A binder for this site on bacterial ribose 5-phosphate isomerase B has to satisfy several kinds of chemistry at once. The surface offers an exposed strand edge with backbone groups free to pair, a stretch rich in acidic side chains, and a helix face where aromatic rings sit beside very small residues.

The target sequence is: MNHYSNPEKTIFLASDHAGFSLKTAVKRILGEFNLDVHDLGPENDEPASWAEYGAYGAGAVARDPDRLRAILICGSGIGMSIVANKFPGVRAALCHDAAAAAMSRRHNNANVLCLGGRVISEKTAEDIIHTWLVTAFDGGRHQVRLDYLQKTVELPNFCKDQ

The starting design, an 89-residue minibinder, is: MKARIIDSKESRDLKQLQRLIRRGNPKGLKEAAKKEKKKTTDPKMSKIYQKMIDLLEKYEKSSSMSQDELMRKLRRLLFDAMQEYLAEV

Modelled complex:
């Protein structure tokens, strides 16, 4: 049974060491919204793995990917998108600007936002996050495309001879 | 500020489990896990520490488990612990 009080308000937040400084700013930015933010760490900028912390955040989203969300931050954002998309039901999008954030929501129903802490400024992150949080999924033909992902690609043994 | 911010570092047990597993080797790890099990008041964390102890005992008694396999199982245990903590918050 899910113990989150309101999973639609829940944001899991994680970084590696390269994303730590931006994660601190992201926590402040998220403070402006009616959200339950879970900072999964790390607690400082000492060496930390994007693979480990990305898995914590994406794994949490994967428990209820229709309602749970995460923001994952590393140096370029690329590592976070790689690890996050290993989890079935996770749709992680690396966004460097608000236009990408809007499209990731409208067309791809992204439930994980990946940011590059050495790539974007705090102001750019604010624009991305504000857009990402308020932009609804368009559904329709975009859901049909997601159905292929969910009902075919993500099934066990898709890449193996059957 | 409207958001409720929940910082995972407030979970002493998760921080300690993470530190123990990040050492990357099993030396002294079983005794450390026993110490942490005695300290915790969380029944779920007590079970997790016990699973860690049992795995380390199996490793010590068996030549069939490599150190790499042990560490993979311990990292999975940490991942599971994190997920259980998040499900309760």
């Amino acid at each position: 049974m899910n113990h989150y009080s309101n999973p639609e308000k829940t944001i899991f937040l994680a970084s590696d060491h390269a994303g730590f400084s931006l994660k601190t700013a992201v926590k402040r930015i998220l403070g402006e919204f009616n959200l339950d933010v879970h900072d999964l760490g790390p607690e400082n900028d000492e060496p930390a793995s994007w693979a480990e912390y990305g898995a914590y955040g994406a794994g949490a989203v994967a428990r209820d990917p229709d309602r749970l969300r995460a923001i994952l931050i590393c140096g370029s954002g690329i590592g976070m998108s790689i690890v996050a998309n290993k989890f079935p039901g996770v749709r992680a999008a690396l966004c460097h600007d608000a236009a990408a954030a809007a499209m990731s929501r409208r067309h791809n129903n992204a439930n994980v936002l990946c940011l590059g802490g050495r790539v974007i400024s705090e102001k750019t992150a604010e624009d991305i996050i504000h857009t990402w949080l308020v932009t609804a999924f368009d559904g329709g033909r975009h859901q049909v495309r997601l159905d292929y992902l969910q009902k075919t690609v993500e099934l066990p043994n898709f890449c193996k001879d059957q | 500020m409207k958001a409720r911010i929940i910082d995972s570092k407030e979970s002493r047990d998760l921080k300690q489990l993470q530190r123990l597993i990040r050492r990357g080797n099993p030396k002294g790890l079983k005794e450390a896990a026993k110490k942490e099990k005695k300290k915790t008041t969380d029944p779920k964390m007590s079970k997790i520490y016990q699973k860690m102890i049992d795995l380390l005992e199996k490793y010590e008694k068996s030549s069939s488990m490599s150190q790499d396999e042990l560490m993979r199982k311990l990292r999975r245990l940490l991942f599971d612990a994190m997920q259980e903590y998040l499900a309760e918050v």

All structures and outcomes here are model predictions, so experiments might show something different. The binder's N-terminal segment lies along the target's strand, its first helix faces the acidic stretch, and its fourth helix covers the target's helix around Tyr56. Each design is compared with the parent sequence, meaning the best one so far.

Changing binder glutamine 83 to tyrosine gives a design that ranks lower. The glutamine hydrogen-bonds to the backbone of target Tyr56 and Ala60 and rests against Gly59. A rigid ring may fit poorly so close to the target's helix, but the variant cannot be placed reliably, so that remains an inference.

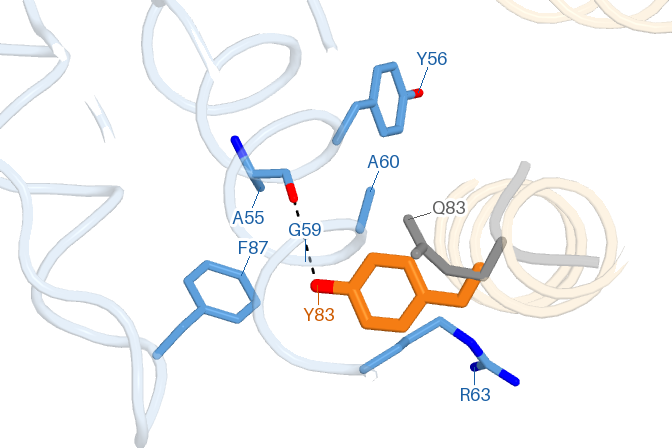
Binder glutamine 83 to tyrosine near target Tyr56, Gly59 and Ala60, with the old side chain gray, the new one orange and target residues blue. Only one of the repeated predictions is pictured each time, with dashes for its possible hydrogen bonds; the text follows the consensus of the predictions, so the two can differ.

With arginine 22 to phenylalanine, in the binder's first helix, computed binding goes down sharply. The arginine forms a salt bridge with target Glu52, while phenylalanine offers neither charge nor hydrogen-bond donors. Losing that pairing is a plausible cause, although the new binding mode is uncertain.

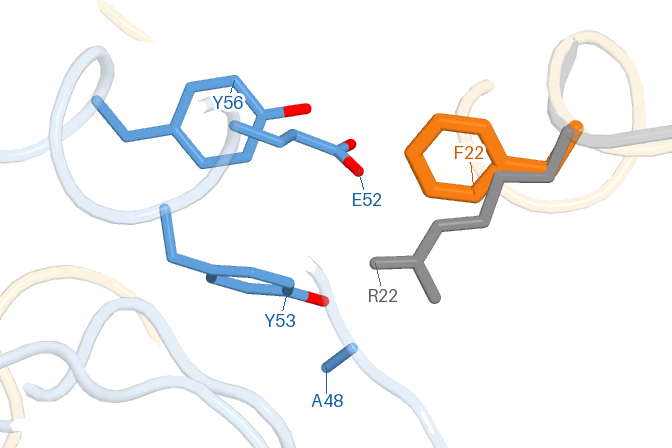
Arginine 22 to phenylalanine, overlaid on the parent's pose beside target Glu52 and Tyr53.

One turn earlier in that helix, glutamine 18 to tryptophan ranks far lower. The glutamine's amide hydrogen-bonds to target Glu52 and Tyr53, an arrangement that a bulky indole would probably struggle to reproduce. The model finds no convincing placement for this variant.

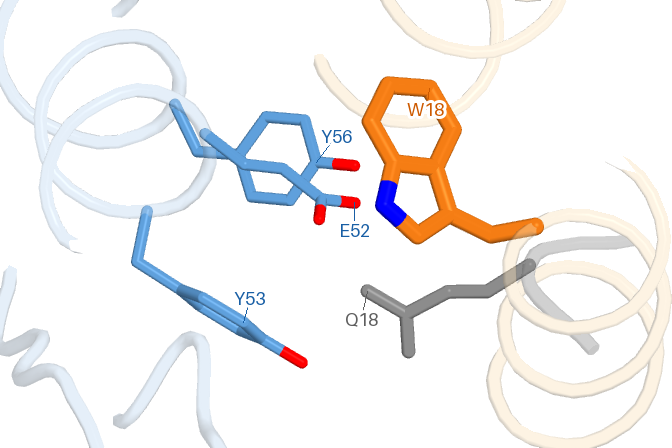
Glutamine 18 to tryptophan, superposed on the parent's pose near target Glu52, Tyr53 and Tyr56.

Leucine 86 to lysine, in the fourth helix, makes the binder less likely to bind, by the model. The leucine touches target Leu40, and its backbone hydrogen-bonds to target Tyr4. Placing a charge against that nonpolar neighbor could be costly, though there is no dependable structure to check this against. The starting sequence is still the parent.

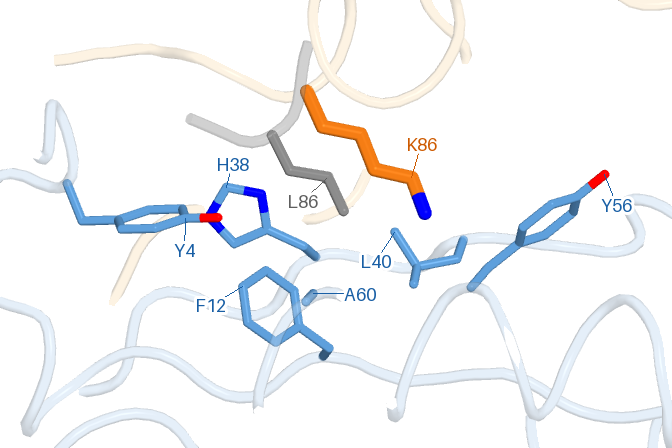
Leucine 86 to lysine, laid onto the parent's pose among target Tyr4, Phe12 and Leu40.

Near the binder's N-terminus, alanine 3 to glutamine leaves the ranking about the same. The alanine makes backbone hydrogen bonds with target Gly31 and Phe33. Glutamine keeps the Phe33 bond, hydrogen-bonds to the backbone of target Lys27 and Gly31, and reaches Leu30 and Val37. Meanwhile, binder Ile6 and Ser8 lose their backbone pairing with target Asp39, so gains and losses may cancel. The substitution is not kept.

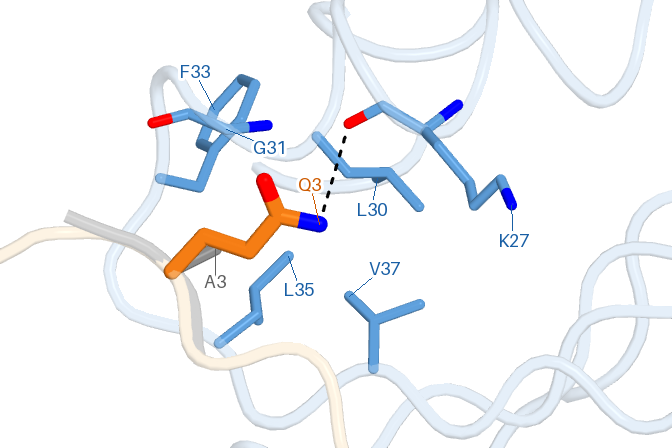
Alanine 3 to glutamine, with target Lys27, Leu30, Gly31, Phe33 and Val37.

Further along that segment, isoleucine 6 to valine ranks much higher. Valine keeps the backbone pairing with target Val37 and the contact with His38, adds a contact with Asp36, and gives up the bond to Asp39. Binder Asp7 is also no longer close to target Asp39, which removes a like-charge encounter, and binder Lys15 and Gln18 gain hydrogen bonds to the target's backbone.

The shorter side chain, still branched and suited to a strand, may let the segment settle better. However, several of these shifts also accompany glutamine at position 3 without any benefit, so they cannot be the whole explanation. This design becomes the parent sequence.

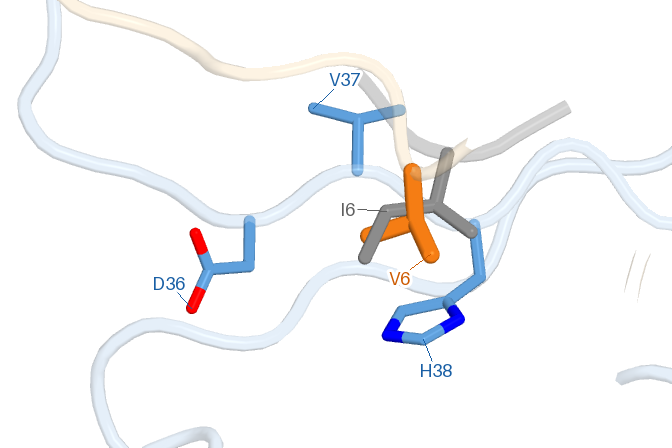
Isoleucine 6 to valine alongside target Asp36, Val37 and His38.

Computed binding holds roughly steady with lysine 15 to histidine, in the first helix. Both residues hydrogen-bond to the backbone of target Asp39 and lie against Glu43, and histidine also touches Leu40. A full positive charge seems unnecessary here. The parent keeps its lysine.

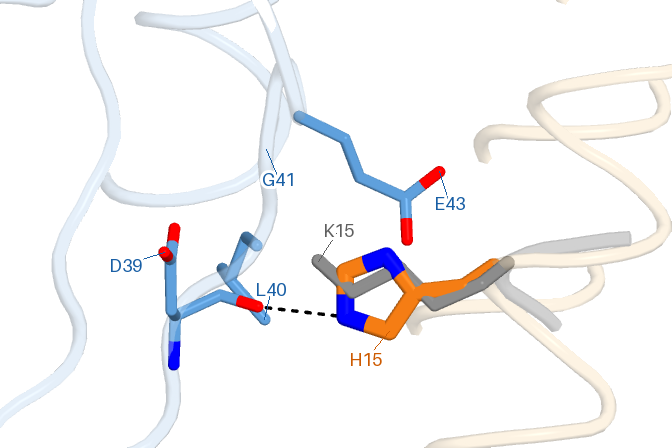
Lysine 15 to histidine near target Asp39, Leu40 and Glu43.

Leucine 86 to alanine ranks higher. In the current parent, the leucine touches target Phe12 and Leu40, whereas alanine touches Phe12 and Ala60. Next door, binder Tyr85 gains a hydrogen bond and side-chain contact with target His38, and binder Gln83 comes against target Arg63. A small nonpolar residue may let the helix sit more snugly, which also fits the poor result with long, charged lysine. Ala86 joins Val6 in the parent sequence.

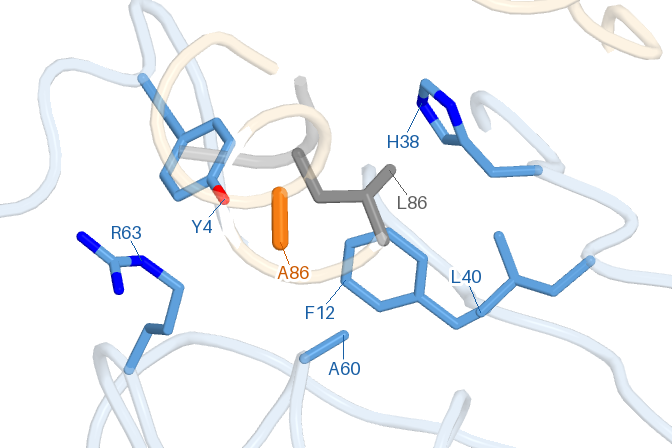
Leucine 86 to alanine among target Phe12, His38, Leu40 and Ala60.

At the binder's C-terminus, valine 89 to alanine sends computed binding down. Valine contacts target Thr10 and His38, while alanine touches only Phe12. The branched side chain appears to cover a patch of the target's sheet that a methyl group cannot, so valine stays.

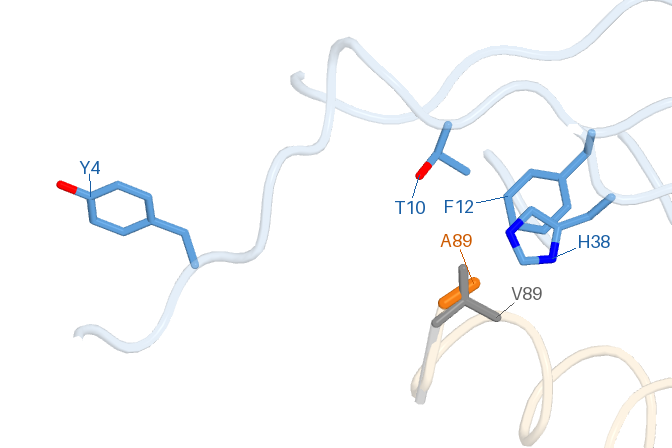
Valine 89 to alanine beside target Thr10, Phe12 and His38.

Glutamine 83 to methionine makes the binder more likely to bind, by the model. By this stage the glutamine lies against target Gly59 and Arg63, hydrogen-bonding to the latter only through its own backbone. Methionine instead spreads across target Tyr56, Gly59 and Ala60. A flexible nonpolar chain can probably follow this shallow surface in a way that the stiff tyrosine ring could not. The parent sequence now carries Val6, Met83 and Ala86.

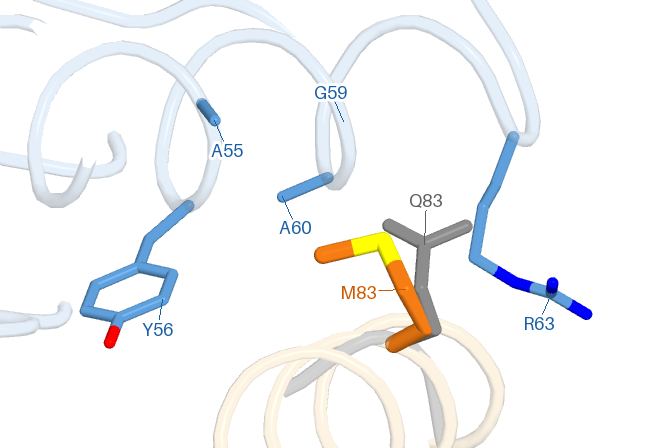
Glutamine 83 to methionine, with target Tyr56, Gly59, Ala60 and Arg63.

The ranking hardly moves for lysine 15 to arginine. Either side chain rests against target Glu43. Binder Arg19 gains a contact with that glutamate, while binder Gln18 and Arg22 lose hydrogen bonds to target Tyr53. The exchange brings no net advantage and is not adopted.

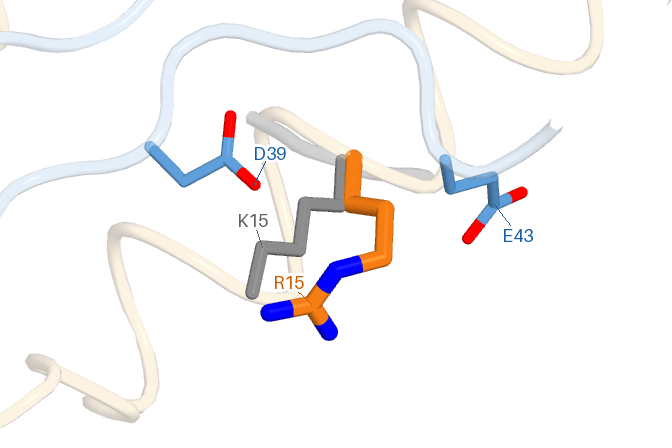
Lysine 15 to arginine near target Asp39 and Glu43.

Serine 62 to alanine, in a binder loop, ranks far lower. Neither residue has a persistent contact with the target, so direct interactions do not explain the drop. Among other shifts, binder Asp7 returns to the vicinity of target Asp39 while gaining a salt bridge with Lys27, and binder Val6 leaves target Asp36. The serine may help maintain the binder's own shape, but that is conjecture, and it is left in place.

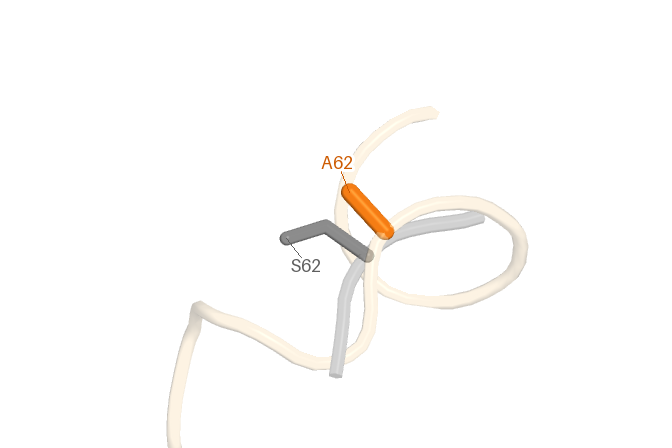
Serine 62 to alanine, with the parent laid onto the new pose and no target residue near enough to show.

With alanine 3 to glycine, the binder is about as likely to bind as before, by the model. Side-chain contacts with target Gly31 and Leu35 disappear, but the backbone hydrogen bonds with Gly31 and Phe33 survive. Together with the glutamine result, this suggests that the position works mainly through its backbone. Alanine remains in the parent.

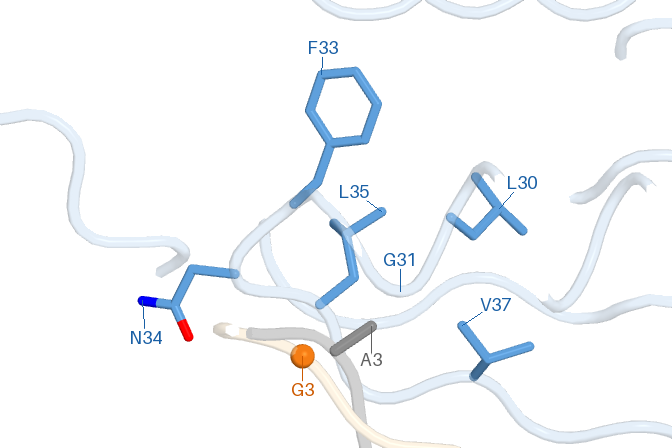
Alanine 3 to glycine next to target Gly31, Phe33 and Leu35.

Lysine 15 to histidine, now tested alongside Met83 and Ala86, ranks about level with the parent. Histidine keeps the contact with target Glu43 and adds a hydrogen bond to the backbone of Asp39. That bond seems to be worth little overall, and lysine is retained.

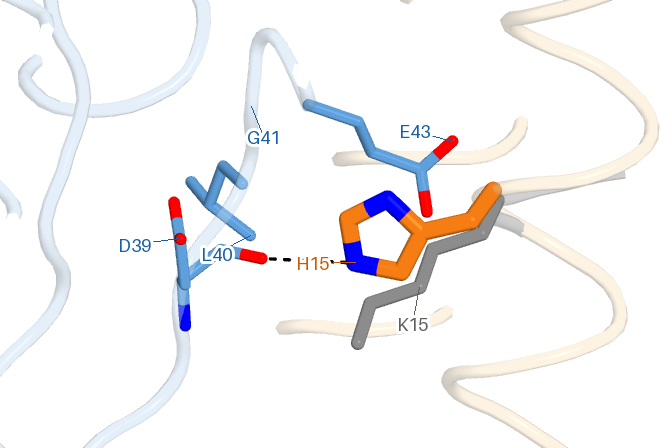
Lysine 15 to histidine in the updated parent, near target Asp39 and Glu43.

Computed binding goes down steeply with methionine 1 to phenylalanine. The binder's methionine only grazes target Gly31, and the ring brushes loosely along target Gly31 through Asn34. Elsewhere, binder Val6 loses contact with target Asp36, and binder Gln18 loses its hydrogen bond to target Tyr53. Such light contacts at the tip do not readily account for so large an effect.

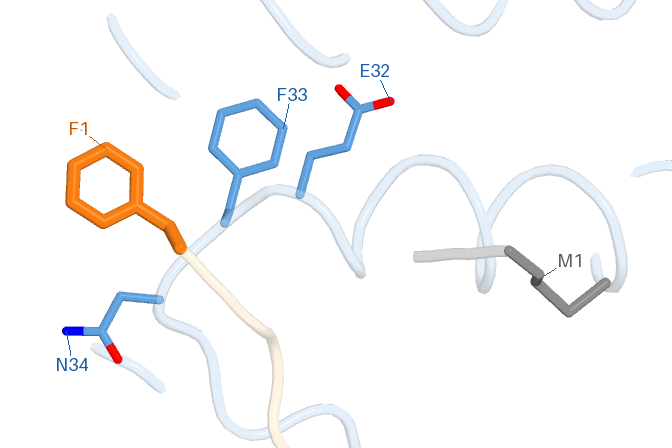
Methionine 1 to phenylalanine near target Glu32, Phe33 and Asn34, with the parent superposed on the new pose.

In the fourth helix, methionine 82 to valine leaves computed binding essentially unchanged. Both residues touch target Leu40 and Tyr56, although binder Met83 loses its own contact with Tyr56 in the variant. The position seems to accept nonpolar side chains of differing length, and the parent keeps methionine.

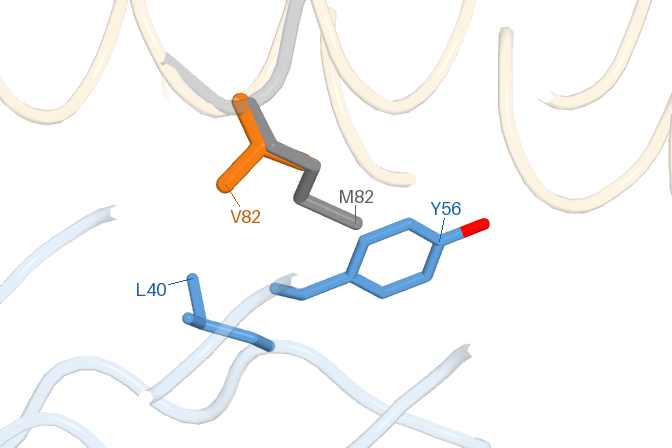
Methionine 82 to valine beside target Leu40 and Tyr56.

A turn earlier, leucine 78 to phenylalanine makes the binder much less likely to bind, by the model. Both side chains meet target Tyr56, and the visible loss is binder Arg75's contact with target Glu52. The ring may crowd the interface or the binder's own core, but the contacts alone do not explain the size of the decline.

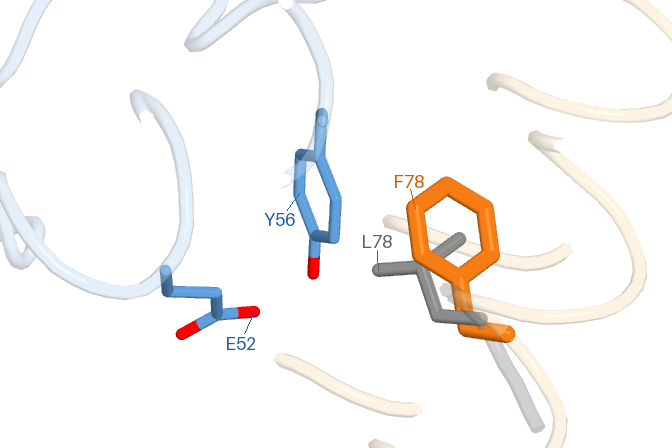
Leucine 78 to phenylalanine, with target Glu52 and Tyr56.

Isoleucine 5 to tryptophan, in the N-terminal segment, ranks far below the parent. Isoleucine sits against target Lys27 and Val37. Tryptophan keeps both contacts and reaches Gly31, but the binder shifts on the target. Binder Ala3 loses target Leu35 and binder Val6 loses target Asp36, while binder Lys15 gains a salt bridge with target Glu43. The indole probably needs more room than the original arrangement allows, and the substitution is dropped.

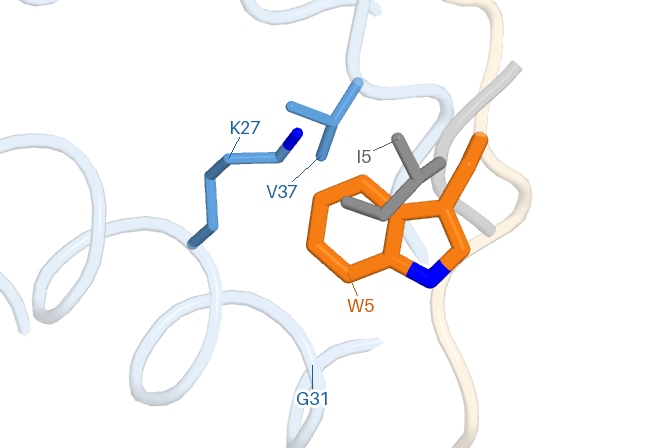
Isoleucine 5 to tryptophan near target Lys27, Gly31 and Val37.

The best design overall combines isoleucine 6 to valine, leucine 86 to alanine and glutamine 83 to methionine. It ranks far higher than the starting design, and its interface is predicted with confidence.

Its sequence is: MKARIVDSKESRDLKQLQRLIRRGNPKGLKEAAKKEKKKTTDPKMSKIYQKMIDLLEKYEKSSSMSQDELMRKLRRLLFDAMMEYAAEV

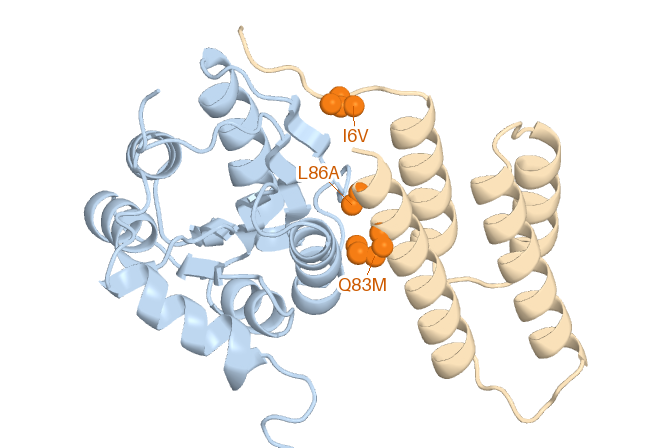
The complete final complex, with the target pale blue, the binder pale orange and the substituted side chains as orange spheres.

Along the target's strand edge, the predictions favor backbone pairing through binder positions 3 to 6, with Arg4 forming a salt bridge to target Asp36. Compact branched residues suit this segment, isoleucine at 5 and valine at 6, while position 3 tolerates glycine, alanine or glutamine.

Facing the acidic stretch, they favor polar and basic side chains. Binder Gln18 hydrogen-bonds to target Tyr53 and the Leu40 backbone, and binder Arg19 pairs with target Glu43. Binder Arg22 ends up hydrogen-bonding to target Asn44, Tyr53 and the backbone of Glu46 and Pro47. Position 15 accepts lysine, arginine or histidine.

On the fourth helix, the model prefers nonpolar residues of the appropriate size. Binder Leu78, Phe79, Met82 and Met83 gather around target Tyr56, a small alanine at 86 meets target Phe12 and Ala60, and binder Tyr85 and Val89 cover target His38. The changes to avoid, on these predictions, are the aromatic substitutions tried at binder positions 1, 5, 18, 22, 78 and 83, lysine at 86, and trimming either Val89 or the noncontacting Ser62 to alanine.